Antibody variants against a PemK/MazF family toxin

The starting design is an antibody Fv that sits across loops and a helix of its target, a bacterial PemK/MazF family toxin from a type II toxin-antitoxin system. All structures and binding outcomes here come from a model, and none has been measured.

Target: MRRGEVWWAELPQPAGRRPVVLLSRDAAYKVRTSVTVGLITRTMRAIPVEAPLSTKDGMSQQCVANLDDILTIPKTRLVERITTLSSQKMSAIGKAIFFALDLKP

Starting design: VH: EVQLVQSGAEVKKPGSSVKVSCKASGGNFRDSSISWVRQAPGQGLEWMGAIFIFFNKTNYAQKFQGRVTITADESTSTAYMELSSLRSEDTAVYYCARVDFDGELETYWGQGTLVTVSS VL: NFMLTQPHSVSESPGKTVTISCTRSSGDIGSSLVQWYQQRPGSAPTTVIYENSKRASGVPDRFSGSIDSSSNSASLTISGLKTEDEADYYCQSYDVDTKSLIFGGGTKLTVL

Co-folded model of the target and the binder:
């Protein structure tokens, strides 16, 4: 597990089984029982909290990482890796986090 | 409530530039986007570009890349669109359009600014 | 960029229902949200529908929006037509690959 990987996660209802992007620092996955993730959803609203993803990123369809939906979950909830995002996409996710949490770049 | 007030009509000669202003009130200007959309006489709406103010990030339509510059001034809550190397086919009404990300994501439109390019 | 295609004009009588289509040329209509704008002659556009089906502030409930993945299109439906509904109507969506707003060509609605 590394930052920037996309995994299927088993989340509590109503979310259920959802794709998530791993946001924690790489070291956290070896030492922590829980890690921070961003939810991925199908419908794009084209607003700054969203980072677009597509089949070019290894997703099955066009979707978005929605950084209004940041969660801390047990690593045991991560069931299957889907893909690994590029550094360019992780930079876009970083900008979305900055907006979502009112951080100045 | 969100309001957008644009600068007045302009008459320009070919080869010159025009800079249209769009003063926003209401909502949080920093947490919004401003698009510029033009409409030639009897024609449809044509997107020129937008600015995401929080990041000071612009995106331009390919047709206008190199001729258009979109800026914003947070201290005055004002966006600007500058179009250079004007031609007669640039005669149009120029609109600003705003989406406020802290509220309902409906678009608010300015009143329009007529730019006439003639010799 | 993908294209959004609208009929050039539609007409219908007062009290009737009209539907204006907006067909996406490539990619899935459902991948980005669709807005609808009304523009009366000599006026700036105003939003009537945003996020596929939400009515903007002050818009009567006889205006509705929908999408249909099978025809890859969005639709604006106006029931109980009134003469004040006579206007140009534009659909708009977002192209994520070019980070651009895409407008349909517009539809002139005549209420006869």
């Amino acid at each position: 597990m590394r930052r920037g990987e996309v995994w299927w996660a088993e989340l509590p209802q109503p979310a259920g089984r959802r794709p998530v992007v791993l946001l924690s620092r790489d070291a956290a996955y070896k030492v922590r029982t829980s890690v921070t993730v961003g939810l991925i959803t199908r419908t794009m609203r084209a607003i700054p909290v969203e980072a677009p993803l597509s089949t070019k990123d290894g997703m099955s369809q066009q979707c978005v990482a929605n950084l209004d939906d940041i969660l801390t979950i047990p690593k045991t909830r991560l069931v299957e890796r889907i893909t690994t995002l590029s550094s360019q996409k992780m930079s876009a996710i970083g900008k979305a986090i900055f907006f979502a949490l009112d951080l100045k770049p | 409530e969100v309001q957008l007030v644009q600068s007045g009509a302009e008459v320009k000669k070919p080869g010159s530039s025009v800079k249209v202003s769009c003063k926003a009130s209401g909502g949080n200007f920093r947490d919004s986007s401003i698009s510029w959309v033009r409409q030639a006489p009897g024609q449809g709406l044509e997107w020129m570009g937008a600015i995401f103010i929080f990041f000071n990030k612009t995106n331009y339509a390919q047709k206008f890349q190199g001729r258009v510059t979109i800026t914003a001034d947070e201290s005055t809550s004002t966006a600007y669109m500058e179009l250079s190397s004007l031609r007669s086919e640039d005669t149009a009404v120029y609109y600003c359009a705003r989406v406020d990300f802290d509220g309902e994501l409906e678009t608010y439109w300015g009143q329009g600014t007529l730019v006439t390019v003639s010799s | 960029n993908f294209m959004l295609t609208q009929p050039h004009s539609v007409s219908e009588s007062p009290g009737k229902t009209v539907t204006i289509s907006c067909t996406r040329s490539s990619g899935d209509i459902g991948s980005s949200l669709v807005q609808w704008y009304q523009q009366r002659p000599g006026s700036a556009p105003t939003t009537v529908i945003y996020e596929n089906s939400k009515r903007a502030s002050g818009v009567p409930d006889r205006f509705s929006g929908s999408i249909d993945s099978s025809s890859n299109s969005a639709s604006l439906t106006i029931s109980g037509l009134k003469t004040e509904d006579e206007a140009d109507y534009y659909c708009q969506s977002y192209d994520v690959d070019t980070k651009s707003l895409i407008f349909g060509g517009g539809t002139k609605l005549t209420v006869l």

Numbering runs sequentially along each chain. Binder residues carry VH or VL, and the rest are the target's. VH covers the helix at K95 and F99, largely with phenylalanines, and reaches D102, I47 and P48 in the loops. VL lies along the loop from T43 to A46. This is our first baseline, and only a higher-ranking design replaces it.

1. VH F55 rests against K95 and F99, so what does VH F55→W do? Predicted affinity falls, and the model cannot place the antibody with confidence. The double ring may be too bulky for this spot on the helix.

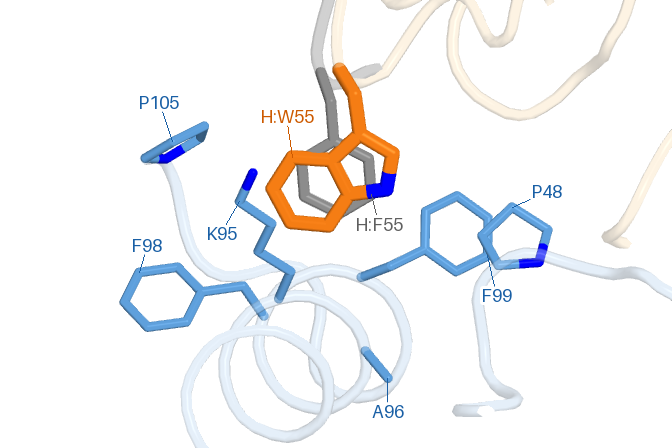
VH F55→W near K95 and F99, with the old side chain gray, the new one orange and target residues blue. In every panel, a dashed line is a polar contact in that particular model; a bond that most other predictions lack is treated as absent in the text.

2. What about VH R30→H, where the arginine forms a salt bridge with D102 but lies near the like charge of K104? This is a poorer predicted binder, with no reliable pose. Histidine is shorter and mostly uncharged, so it probably cannot maintain the bridge.

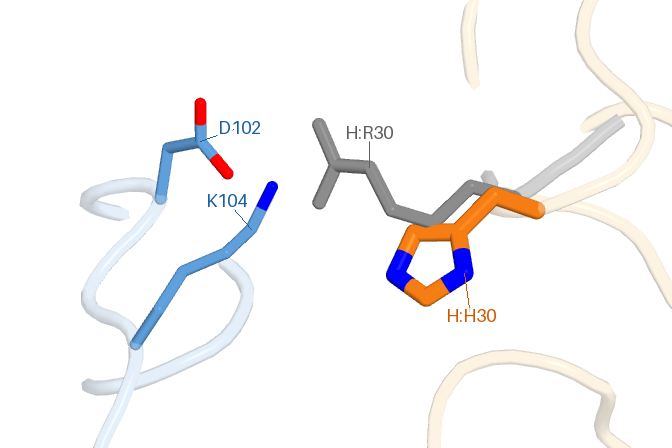
VH R30→H beside D102 and K104.

3. VL Y94 lies against M44 and A46. How does VL Y94→T fare? It ranks lower, and its placement is uncertain. Threonine likely lacks the reach and surface to cover those nonpolar residues.

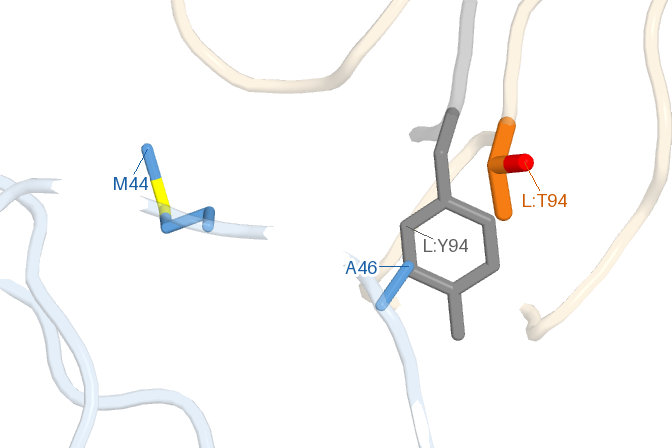
VL Y94→T beside M44 and A46.

4. Suppose we combine VH R30→K, VH L105→Y and VL L33→M? The arginine pairs with D102, the VH leucine touches R45 and I47, and the VL leucine touches T43 and R45 while sharing a backbone hydrogen bond with M44. By the model, this design is less likely to bind. No dependable pose emerges, and we cannot assign the loss to any one mutation.

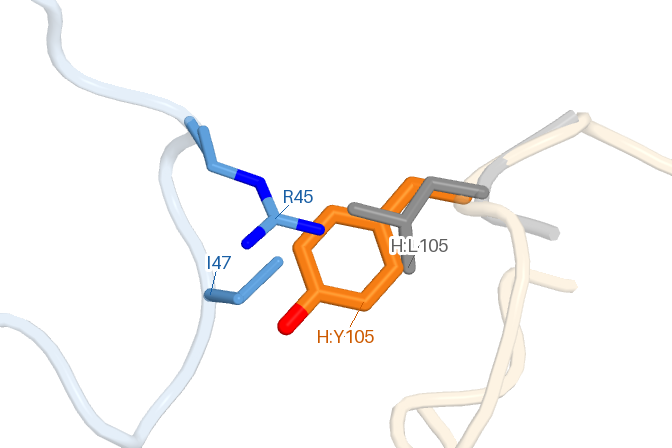
VH L105→Y near R45 and I47, laid onto the earlier design's pose.

5. What happens when VL Y94→F removes the hydroxyl from the ring touching M44 and A46? The mutation is predicted to be neutral, so the start remains our baseline. Both contacts persist. Together with the threonine result, this suggests that the ring matters and the hydroxyl adds little.

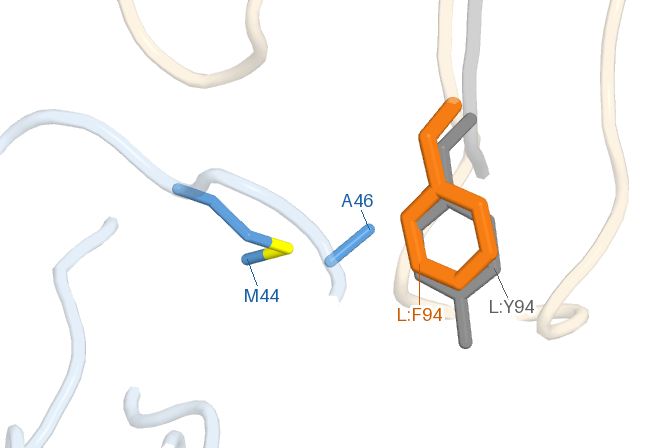
VL Y94→F with M44 and A46.

6. VH D31 leans on F99. What follows from reversing its charge with VH D31→R? Predicted affinity rises sharply, and this becomes the baseline. The arginine contacts F99, hydrogen-bonds to its backbone and forms a salt bridge with D102. A long, positive side chain probably suits that acidic neighbor much better than aspartate does. Elsewhere, VL E51 gains a salt bridge with R45, while VL L33 loses its contacts with T43 and M44, and VL Y94 parts from M44.

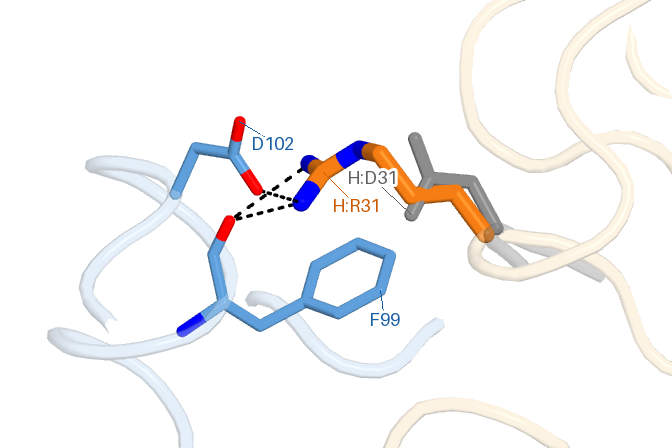
VH D31→R beside F99 and D102.

7. VH K57 has no consistent contact with the target. Does VH K57→E make a difference? It gives a better predicted binder, which we carry forward. The glutamate pairs with K95, so complementary charge is the likely reason. VH F54 also gains contact with D102, and VL K99 comes near the like charge of K95.

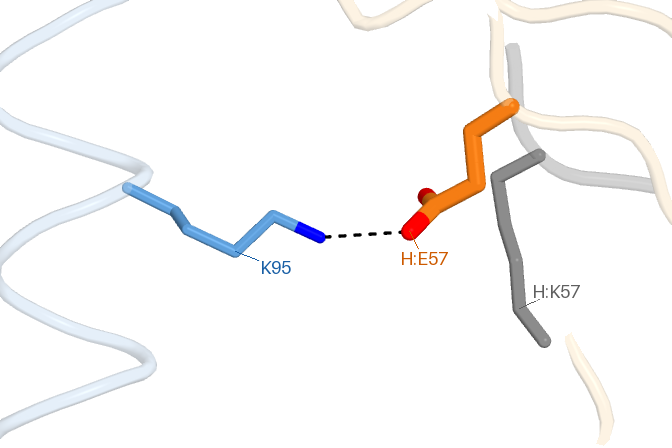
VH K57→E beside K95.

8. How do VH F55→Y, VH F101→V and VL D28→Q fare together? Beforehand, VH F55 touches K95 and F99, VH F101 spans I47, P48 and F99, and VL D28 grazes Q62. The design ranks far lower and is set aside. The tyrosine keeps the old contacts and adds a hydrogen bond to the K95 backbone, the valine loses I47, and the glutamine has no lasting partner. Lost hydrophobic packing at I47 is a plausible cause, though no design isolates it.

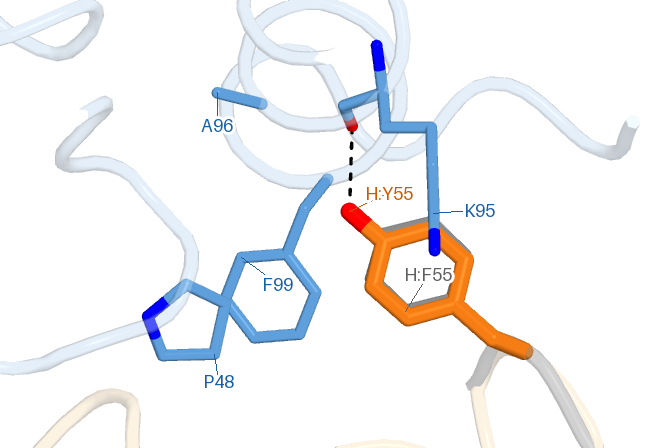
VH F55→Y among P48, K95, A96 and F99.

9. VH R30 still pairs with D102, so what should we expect of VH R30→Y? Predicted affinity is about unchanged, and the baseline stays. The tyrosine gives up the salt bridge and lies against K104, while VL S31 picks up M44. Histidine was tried before VH R31 was present, and that second arginine may now make the first dispensable.

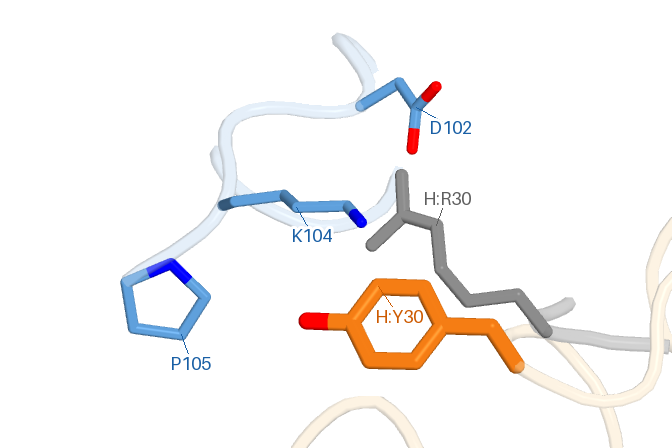
VH R30→Y near D102, K104 and P105.

10. VH F54 touches F98, F99 and D102. What does adding a hydroxyl through VH F54→Y do? The design ranks level with the baseline and is not kept. The tyrosine retains those contacts, hydrogen-bonds to the backbones of F98 and L103, and joins VH F55 in reaching P105. Perhaps the new bonds only repay the cost of taking polar groups out of water.

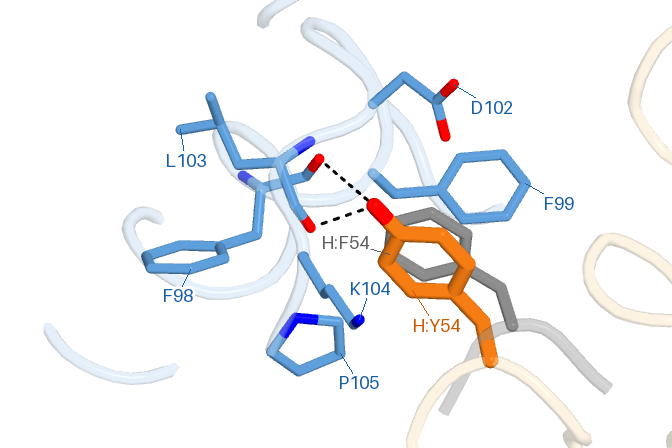
VH F54→Y among F98, F99, D102, L103 and P105.

11. VL S31 only brushes M44 and Q62. What if VL S31→F puts a ring there? This is predicted to be neutral, and the serine stays. The phenylalanine contacts M44, Q62, C63 and V64, and its backbone bonds to that of M44. Other VL residues gain contact with T43 and M44, while VH F54 loses D102. The contacts do not explain why so much added packing brings no predicted gain.

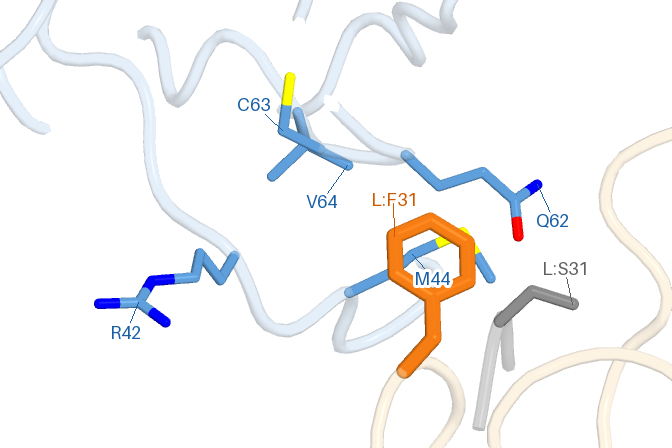
VL S31→F among M44, Q62, C63 and V64.

12. Does the change of branching in VL L33→I matter, where the leucine touches R45? Predicted affinity holds steady, and so does the baseline. Isoleucine also touches R45, and VL S31 gains contact with M44. This position seems to accept either shape.

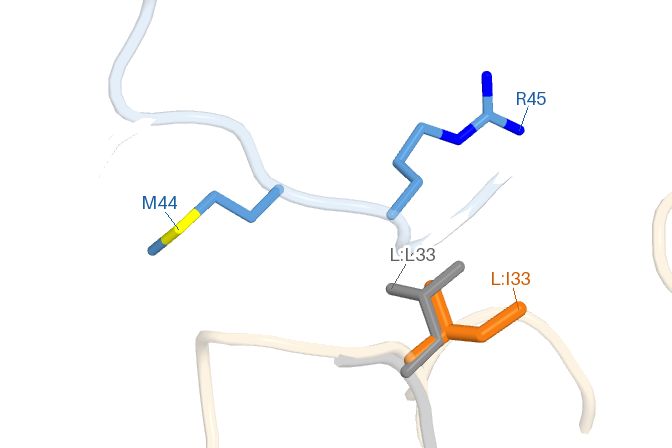
VL L33→I beside M44 and R45.

13. VH R31 touches F99, bonds to its backbone and pairs with D102. How does VH R31→M compare? It is a far poorer predicted binder, so the arginine stays. Methionine lies against F99 and D102 but makes neither polar interaction, while VL gains contacts at M44 and P52. Since aspartate also ranks far below arginine here, positive charge and hydrogen bonding probably matter more than length alone.

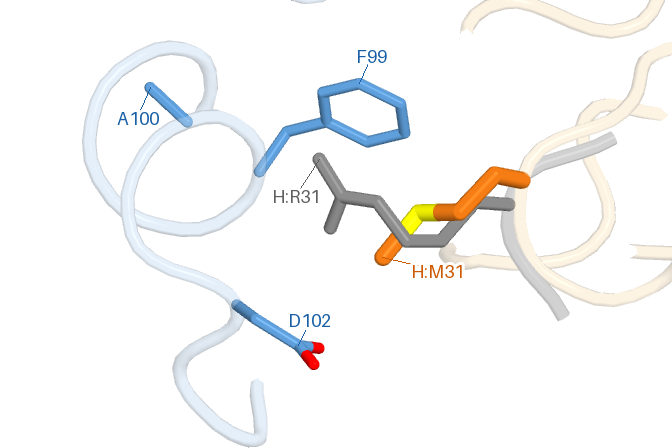
VH R31→M near F99, A100 and D102.

14. What happens when VH R30→S puts a small side chain in place of this partner of D102? The design ranks about the same, leaving the baseline in place. Serine makes only glancing contact with K104, while VH F54 gains K104 and VL S31 gains M44. As with tyrosine, this salt bridge appears expendable once VH R31 is present.

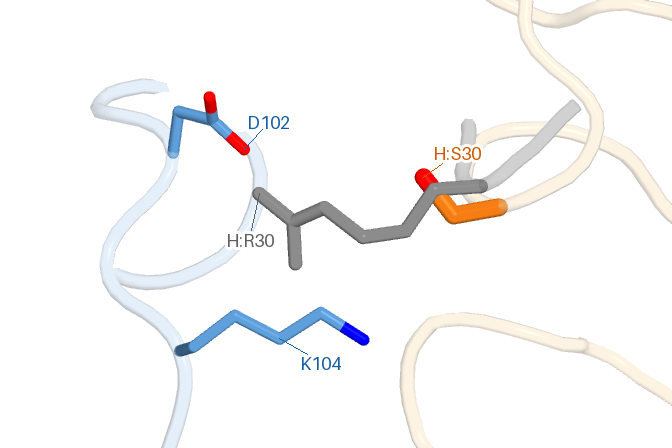
VH R30→S beside D102 and K104.

15. What comes of combining VH F54→M, VL L33→A and VL L101→W? In the baseline, VH F54 touches F98, F99 and D102, VL L33 touches R45, and VL L101 has no regular partner. The combination is predicted to be beneficial and becomes the baseline. The pose shifts: methionine keeps only F99, alanine keeps R45 and shares a backbone hydrogen bond with M44, and tryptophan reaches A46. The backbones of VL G30 and VL S31 bond to T43 and M44 respectively, VL E51 settles against R45, and VL K99 is no longer close to K95. A closer fit of VL along the loop may explain the gain, but no single mutation can take the credit.

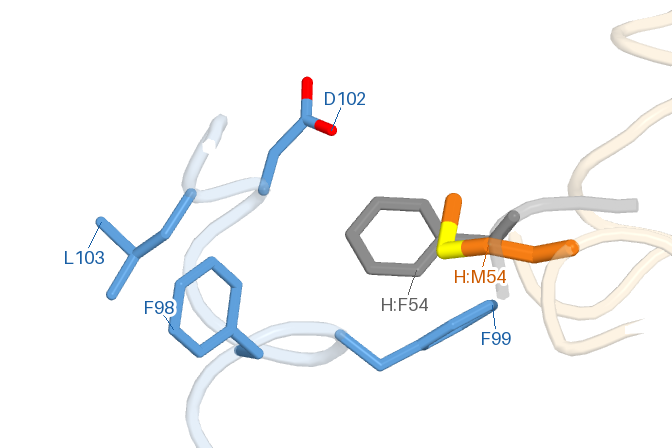
VH F54→M near F98, F99, D102 and L103.

This last design is the best overall, ranking far above the start with a confidently predicted interface. It carries VH D31→R, VH F54→M, VH K57→E, VL L33→A and VL L101→W.

Final design: VH: EVQLVQSGAEVKKPGSSVKVSCKASGGNFRRSSISWVRQAPGQGLEWMGAIFIMFNETNYAQKFQGRVTITADESTSTAYMELSSLRSEDTAVYYCARVDFDGELETYWGQGTLVTVSS VL: NFMLTQPHSVSESPGKTVTISCTRSSGDIGSSAVQWYQQRPGSAPTTVIYENSKRASGVPDRFSGSIDSSSNSASLTISGLKTEDEADYYCQSYDVDTKSWIFGGGTKLTVL

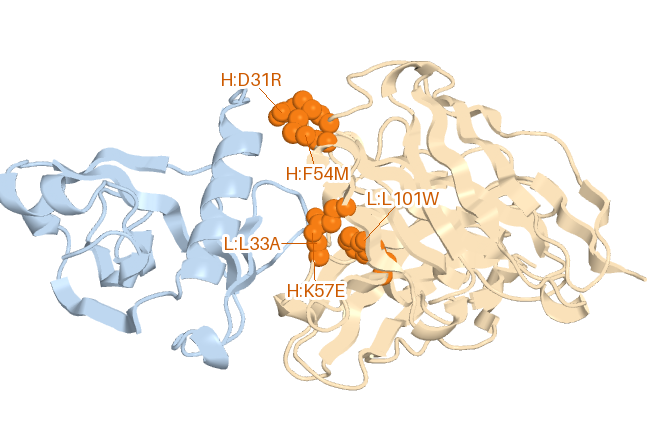
The whole final complex, with the target pale blue, the binder pale orange and side chains that differ from the start as orange spheres.

So what does this target want from a binder? The predictions most clearly favor matched charges: arginine at VH 31 for D102 and the F99 backbone, and glutamate at VH 57 for K95. The favored designs also keep hydrophobic cover, with VH F55 on the helix, VH F101 across I47, P48 and F99, and VH L105 against R45 and I47.

Along the loop from T43 to A46, the predictions favor an aromatic ring at VL 94. The best design also has VL V96 against M44 and P52, VL E51 paired with R45, and backbone hydrogen bonds from VL 30, 31 and 33. Alanine at VL 33, tryptophan at VL 101 and methionine at VH 54 are supported only as a set.

The predictions argue against aspartate or methionine at VH 31, tryptophan at VH 55, threonine at VL 94 and, less certainly, a smaller side chain at VH 101. VH 30 looks tolerant once VH R31 is in place, and extra contacts alone need not raise predicted affinity.